Designing a minibinder against a DUF2267 domain-containing protein

The site on this DUF2267 domain-containing protein from Actinomycetota posed a problem of mixed chemistry. Helices rich in glutamate and leucine lay beside a loop bearing methionine and proline, with an arginine at one edge. A binder had to cover the nonpolar surface without stranding the charges around it. The structures and binding changes described here were predicted by computation, and none was observed in an experiment.

Target sequence: MLGATEKEAAVDAPTFIKRTAESTGLDKEHAERAVRAILVTLGTRIDPGEADDLAAQLPEAFQPYLRHDGKAEPFPPEEFVRRIVHVVPLSNEQARRAVRAVFGVLSEAVSEGELEDVLLQLDADYSGLVGMPTGRNLQRL

Starting binder sequence: SEEEHRERLRRRAEELWARFLELRDKLKAGGEGSLTDEEWHELYRILMFYFLRGLVPAEAEEEAERIALLARRKREAIEAARQ

A model of the two together, with the target as the first chain:
């Protein structure tokens, strides 16, 4: 709608980190490390072309985290979380919360179409991790 | 600015919710077959926007969840058919 140049990110890097920190209760340093680790892991999980498209809508500082020349590694959400906690001193619960927070900020930062493409490359098992419905409420004991 | 960003998001959210209600009413009146593949795709995108931001109104949560799961299934079926 706005006719603005597409070169500027809708959410800049400090704002991205700030909103992640606010959503998780992490301090700024841990939020920044979490954002980096999550984007690196996401870039590895999705096709390089998709990672490139996503990166183009993010601040320059974040683009190298997503971009890679290799093949996508189709690991499950549990491995996604393990890779985060391996490099950032977070509990599993904190890491899961951070992933959800990052996807919340991505929903503000990138187009609906680009985010949908990313979510479709993730299998349905990722729904709970990223904040989409899983159907568990309908099956509660 | 952060204020301008929040205003843009609020306007976008209002537009998307109005469209969601329109599609939801169409679905209720005519069942799953009343929506085209493009409308299912649109519905999934709207619910993605709302769920990822935590914006789904409390009174709509159960209905929105049900529709989001159905819309995801429809979207996956469309993608599989393209293969």

The 83-residue binder met the target with three helices. Helix 2 laid M48, F51 and L52 across the patch formed by target L115, L119, M132 and P133, flanked by R45 on target E116 and R53 on target S107. Helix 3 covered the target loop around P133 and reached L120, while helix 1 supplied R12 to target E112. Each step was compared with the parent, the best design up to that point.

Step 1 was E76L, and the computed call was that binding went down. E76, on binder helix 3, had only grazed target A124, and leucine found no steady partner. Elsewhere, binder R45 gained a salt bridge to target E112 and F51 reached target M132, while L52 lost target G131. These shifts did not clearly explain the decline, and the parent was kept.

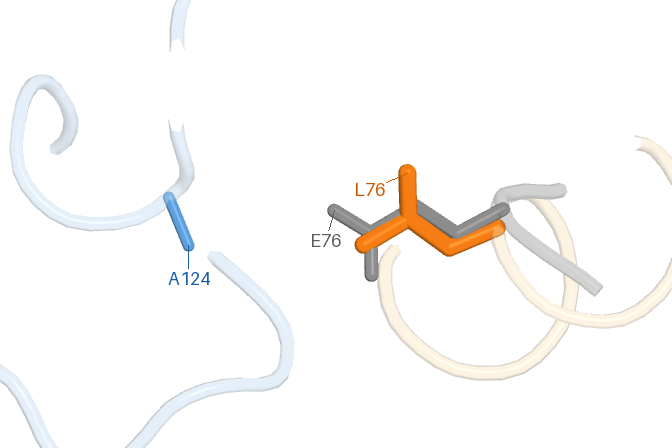
E76L beside target A124, with the old side chain in gray, the new one in orange and target residues in blue. Throughout, dashed lines are the polar contacts of just the one model drawn; the text follows the consensus of the predictions, so the two can differ.

Step 2 was Y50F+G54R, after which predicted binding improved. Position 50 on helix 2 had no steady target contact with either ring. In the following loop, where glycine had touched nothing, R54 packed against target R100 despite their like charges, and the backbones of binder F51 and L52 gained hydrogen bonds to R100. Those gains plausibly outweighed the loss of binder E2's salt bridge to target R19 and of some packing by R45 and M48. The replacements were not tested singly, and both were carried forward.

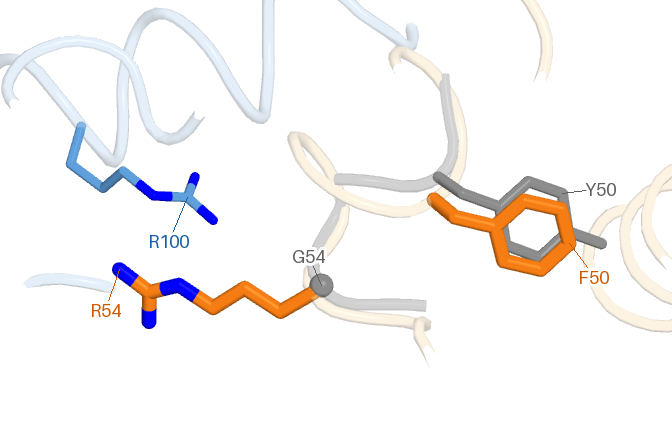
Y50F+G54R, shown with target R100.

In step 3, the L52Q+R66K variant lost much of the parent's predicted strength. It could not be placed reliably on the target and was dropped. Binder L52 had rested on target S107, L115, G131 and M132, while R66 on helix 3 had touched target L138. A polar amide in that largely nonpolar seat was a likely liability, though the lysine could have contributed.

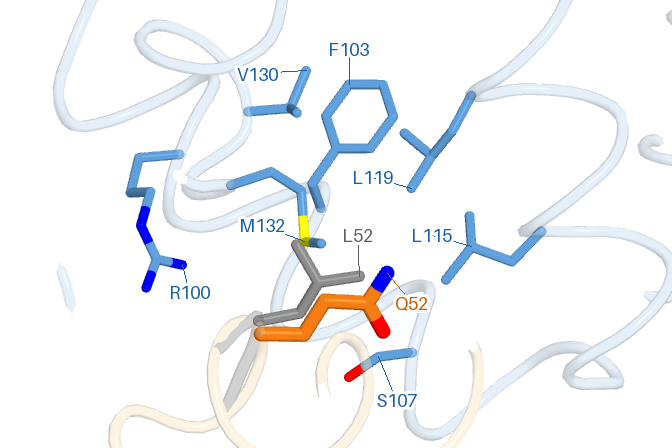
L52Q laid onto the parent's pose, among target R100, F103, S107, L115 and M132.

Introducing M48W+F51V in step 4 lowered predicted binding sharply, leaving no dependable model of the complex. Binder M48 had fitted among target L115, E116, L119 and M132, and F51 had covered target P133. Tryptophan added rigid bulk at one position while valine removed a ring at the other. Either might have spoiled the fit, and neither was kept.

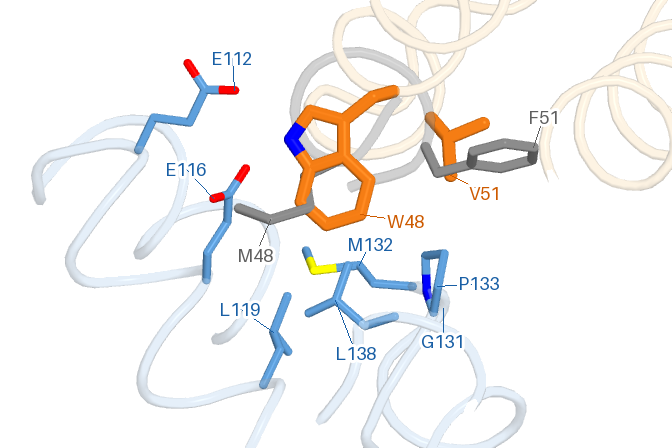
M48W+F51V near target E116, L119, M132 and P133.

For step 5, H5E+F51Q, the modelled call was that binding fell far below the parent's. The binding arrangement became uncertain and the pair was discarded. H5 on helix 1 had only brushed target R19 and E108. Aromatic rings pack well on proline, so losing F51 from target P133 seemed the likelier cause, although the new glutamate might also have been repelled by E108.

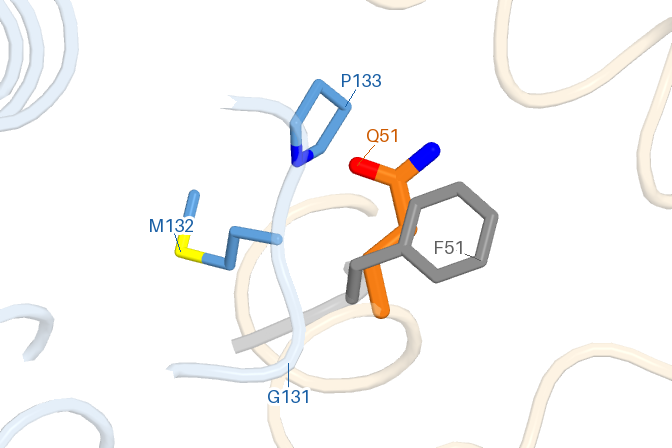
F51Q beside target G131, M132 and P133.

Predicted binding after step 6, H5Y+R53L, was greatly reduced, with no trustworthy placement of the binder. H5 had been marginal, but R53 on helix 2 had hydrogen-bonded to the backbone of target S107 and packed against S107 and E108. Leucine could supply neither that bond nor a positive charge near the glutamate. The tyrosine's share was unknown, and the parent stood.

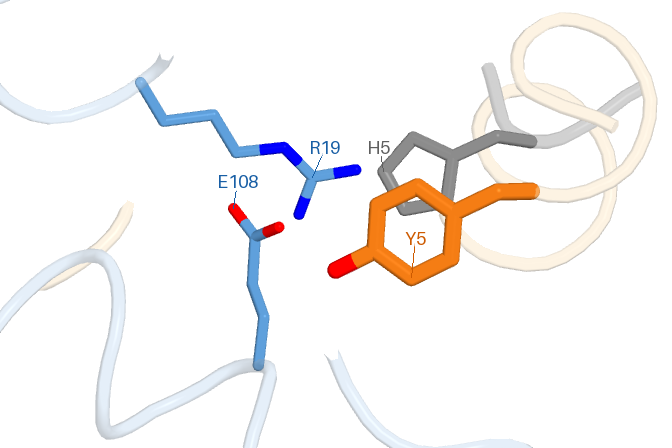
H5Y laid onto the parent's pose, near target R19 and E108.

The H5V+F51M variant of step 7 was computed to be far weaker than the parent. It too lacked a credible pose and was set aside. Methionine kept binder position 51 nonpolar but offered no flat face to target P133. Valine, glutamine and methionine had now all accompanied large losses there, which suggested a need for the ring, although each had come with a second replacement.

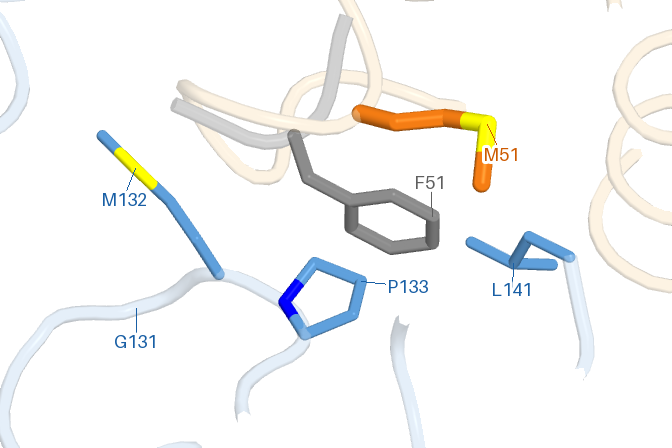
F51M beside target G131, M132 and P133.

Introducing R45M+R75H in step 8 cut predicted binding severely, and the model no longer settled on a pose. Binder R45 on helix 2 and R75 on helix 3 had both formed salt bridges with target E116, and had packed on target E112 and L120, respectively. Methionine and a mostly neutral histidine probably left E116 without a charged partner. This step could not say which arginine mattered more, and both stayed.

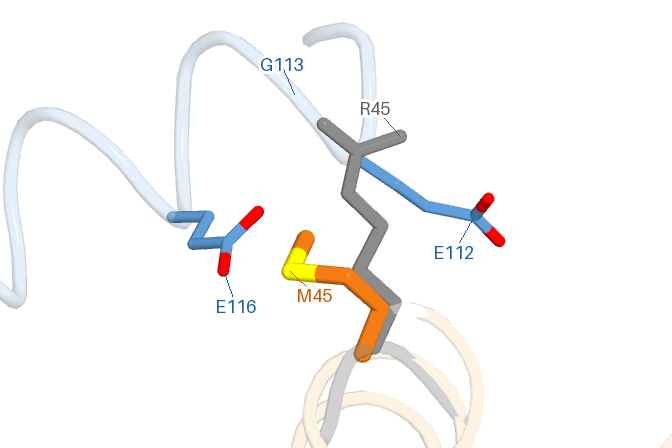
R45M laid onto the parent's pose, facing target E112, G113 and E116.

Step 9 was E65S+L69V, and the computed call was that binding went up. Both positions lay on helix 3, against the target loop. Serine kept the glutamate's contact with target P133, while valine kept the leucine's contacts with P133 and T134 and added G135 and L138. Binder F51 also reached target M132, as Y44 lost it. Smaller side chains may have let the helix sit closer to the loop, and the pair entered the parent together.

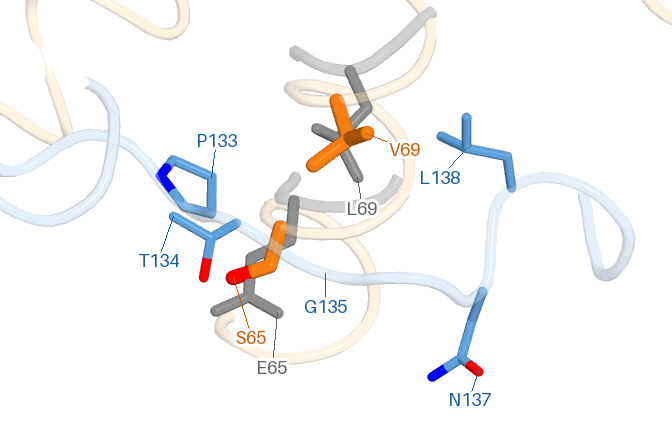
E65S+L69V against target P133, T134, G135 and L138.

After Y44F+M48F in step 10, predicted binding dropped steeply and the binder's placement became unreliable. Y44 on helix 2 had packed on target E116, and its replacement removed a hydroxyl near that charge. At binder position 48, a ring again displaced the flexible methionine lying among target L115, L119 and M132. As with tryptophan, crowding was a plausible but unisolated cause. The parent was retained.

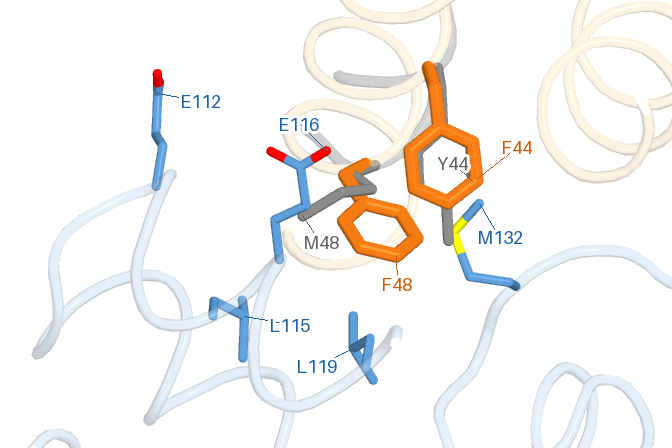
Y44F+M48F near target E112, L115, E116, L119 and M132.

The S65Q variant of step 11 lost predicted strength against the parent. Glutamine still touched target P133, and binder Y44 even regained target M132, so the contacts alone did not account for the loss. This single replacement did support the inference that a small side chain suited position 65, and serine was kept.

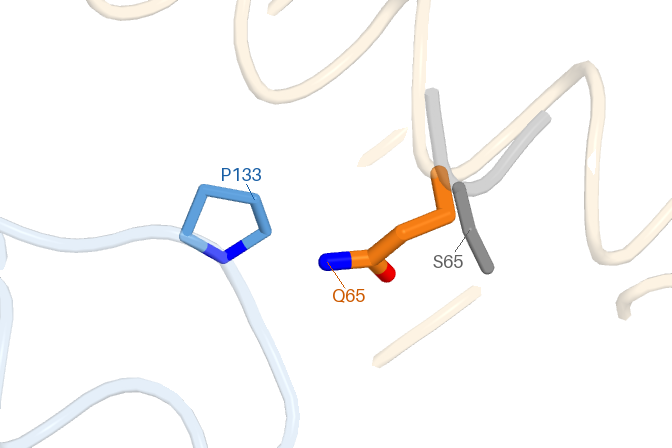
S65Q next to target P133.

Introducing R54G+S65E in step 12 lowered predicted binding by a large margin. Both replacements restored starting residues. Glycine gave up the packing on target R100, while glutamate still touched target P133. Binder V69 lost P133 and R72 lost target A124, although Y44 and M48 gained contacts with target M132 and E112, respectively. A longer residue at 65 may have nudged helix 3 away, but its cost could not be separated from that of losing R54. Neither reversion was adopted.

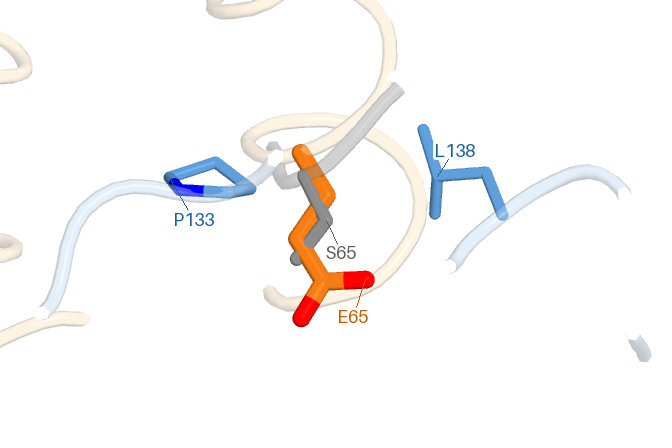
S65E near target P133 and L138.

For step 13, E2P, the modelled call was that binding stayed about flat. Binder E2 had already lost its salt bridge to target R19, and proline made no steady contact either. Proline is usually tolerated in the first turn of a helix, which may explain the indifference. Binder Y44 again picked up target M132, but the parent remained.

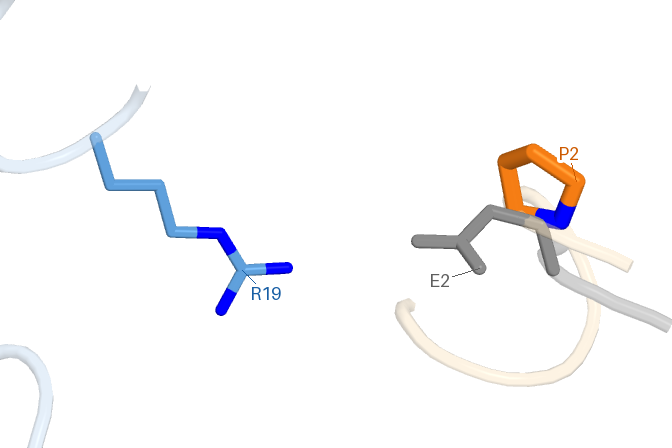
E2P, shown with target R19.

Predicted binding after step 14, R75L, improved. Binder R75 had packed on target E116 and L120 and formed a salt bridge with E116. Leucine kept only the L120 contact, and binder Y44 regained target M132, as it had in variants that fared no better. With binder R45 and H41 still serving E116, the second arginine was probably dispensable, and leucine offered L120 a better nonpolar match. R75L was carried forward.

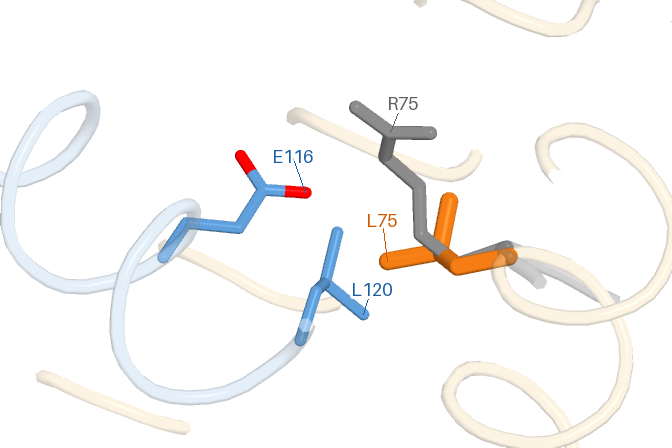
R75L beside target E116 and L120.

In step 15, the R45Y variant fell far short of the parent's predicted strength and had no reliable pose. Binder R45 had packed on target E112 and E116 and was by then the only salt-bridge partner of E116. Tyrosine, like the methionine tried earlier, brought no charge to this acidic stretch, which probably explained the loss. Arginine stayed.

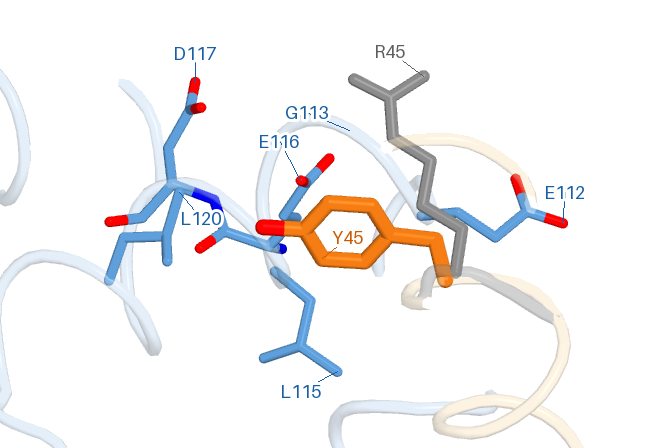
R45Y laid onto the parent's pose, near target E112, E116 and D117.

Introducing E76T in step 16 left predicted binding roughly intact. The slight contact with target A124 disappeared, and binder Y44 lost its packing on target E116. Since leucine had done worse here, this peripheral position may simply have preferred a polar residue. Threonine offered no advantage and was not kept.

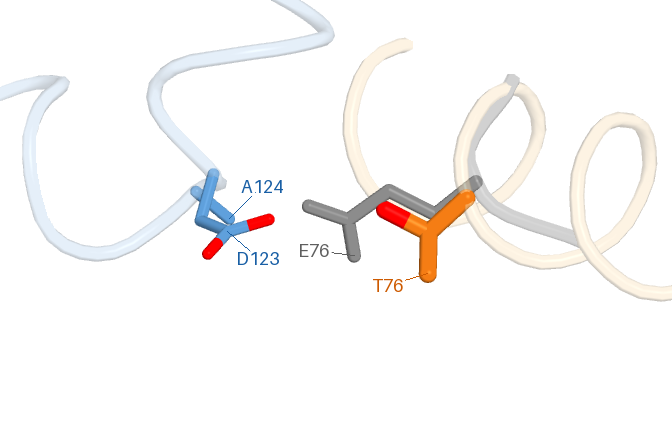
E76T near target D123 and A124.

Step 17 was R53I, and the computed call was that binding went far down, with the pose left in doubt. Isoleucine could not reproduce the arginine's hydrogen bond to the backbone of target S107 or complement target E108. This echoed the leucine variant, now without a second replacement, and pointed to a need for a long hydrogen-bond donor. The parent was unchanged.

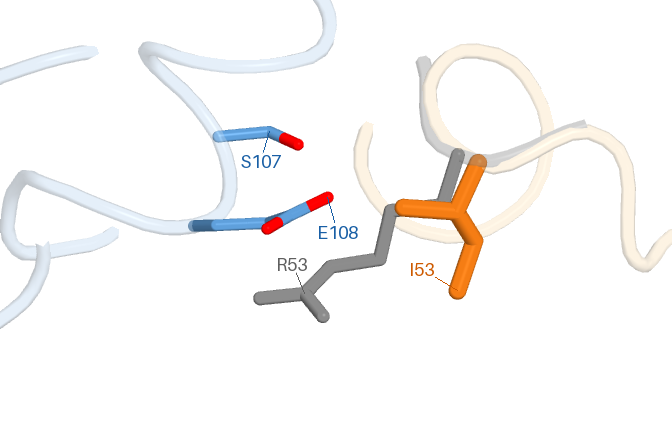
R53I laid onto the parent's pose, beside target S107 and E108.

Predicted binding after step 18, R72F, was much reduced, and no convincing complex emerged. R72 on helix 3 had hydrogen-bonded to the backbone of target L119 while packing along L120, D123 and A124. Phenylalanine could neither donate that bond nor offset the aspartate's charge, and its rigid ring may have fitted poorly. It was rejected.

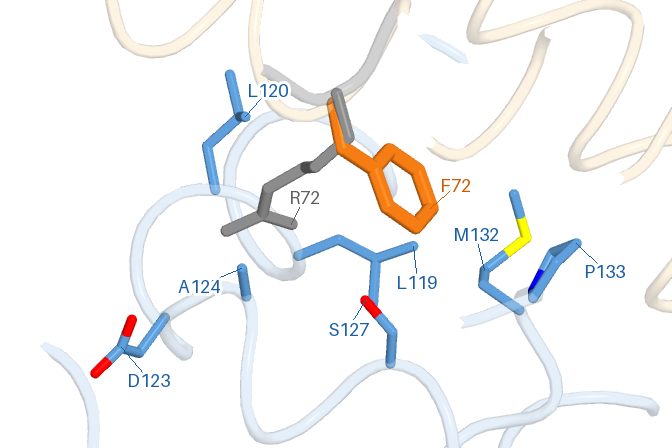
R72F laid onto the parent's pose, among target L119, L120, D123 and A124.

The best design was the one from step 14, carrying Y50F+G54R+E65S+L69V+R75L. It was predicted to bind far better than the start, through a confidently modelled interface.

Final binder sequence: SEEEHRERLRRRAEELWARFLELRDKLKAGGEGSLTDEEWHELYRILMFFFLRRLVPAEAEEEASRIAVLARRKLEAIEAARQ

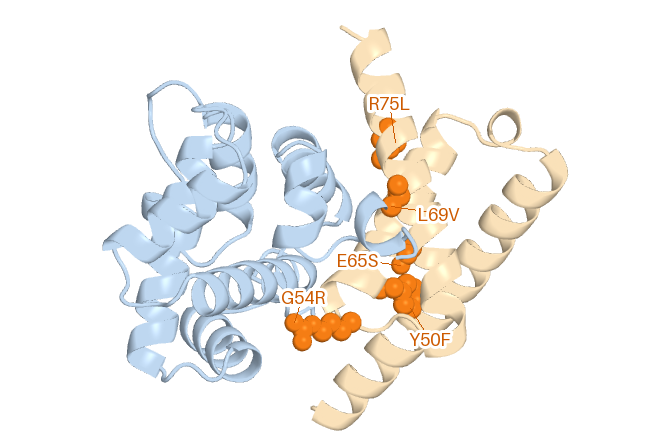
The final complex, with the target in pale blue, the binder in pale orange and side chains that differ from the start as orange spheres.

Overall, the predictions favored a nonpolar center held by well-placed arginines. The center was binder M48, F51 and L52 on the target surface around L115, L119, M132 and P133. Rings at 48, non-aromatic residues at 51 and glutamine at 52 all accompanied large losses, though only in paired replacements. The firmest evidence was for binder R45 at target E116, R53 at the backbone of target S107 and R72 at the backbone of target L119, where single swaps to nonpolar or aromatic residues were each very costly.

Around that center, the predictions favored a small residue at binder position 65 with valine at 69 against the target's P133 loop, and leucine at 75 against target L120, even at the price of a salt bridge. Binder R54, introduced alongside F50, was accommodated beside target R100 despite the like charge. Positions 2 and 76 offered no gain with the residues tried. The changes to avoid were lengthening position 65, reshaping the central side chains, and trading the anchoring arginines for hydrophobic surface.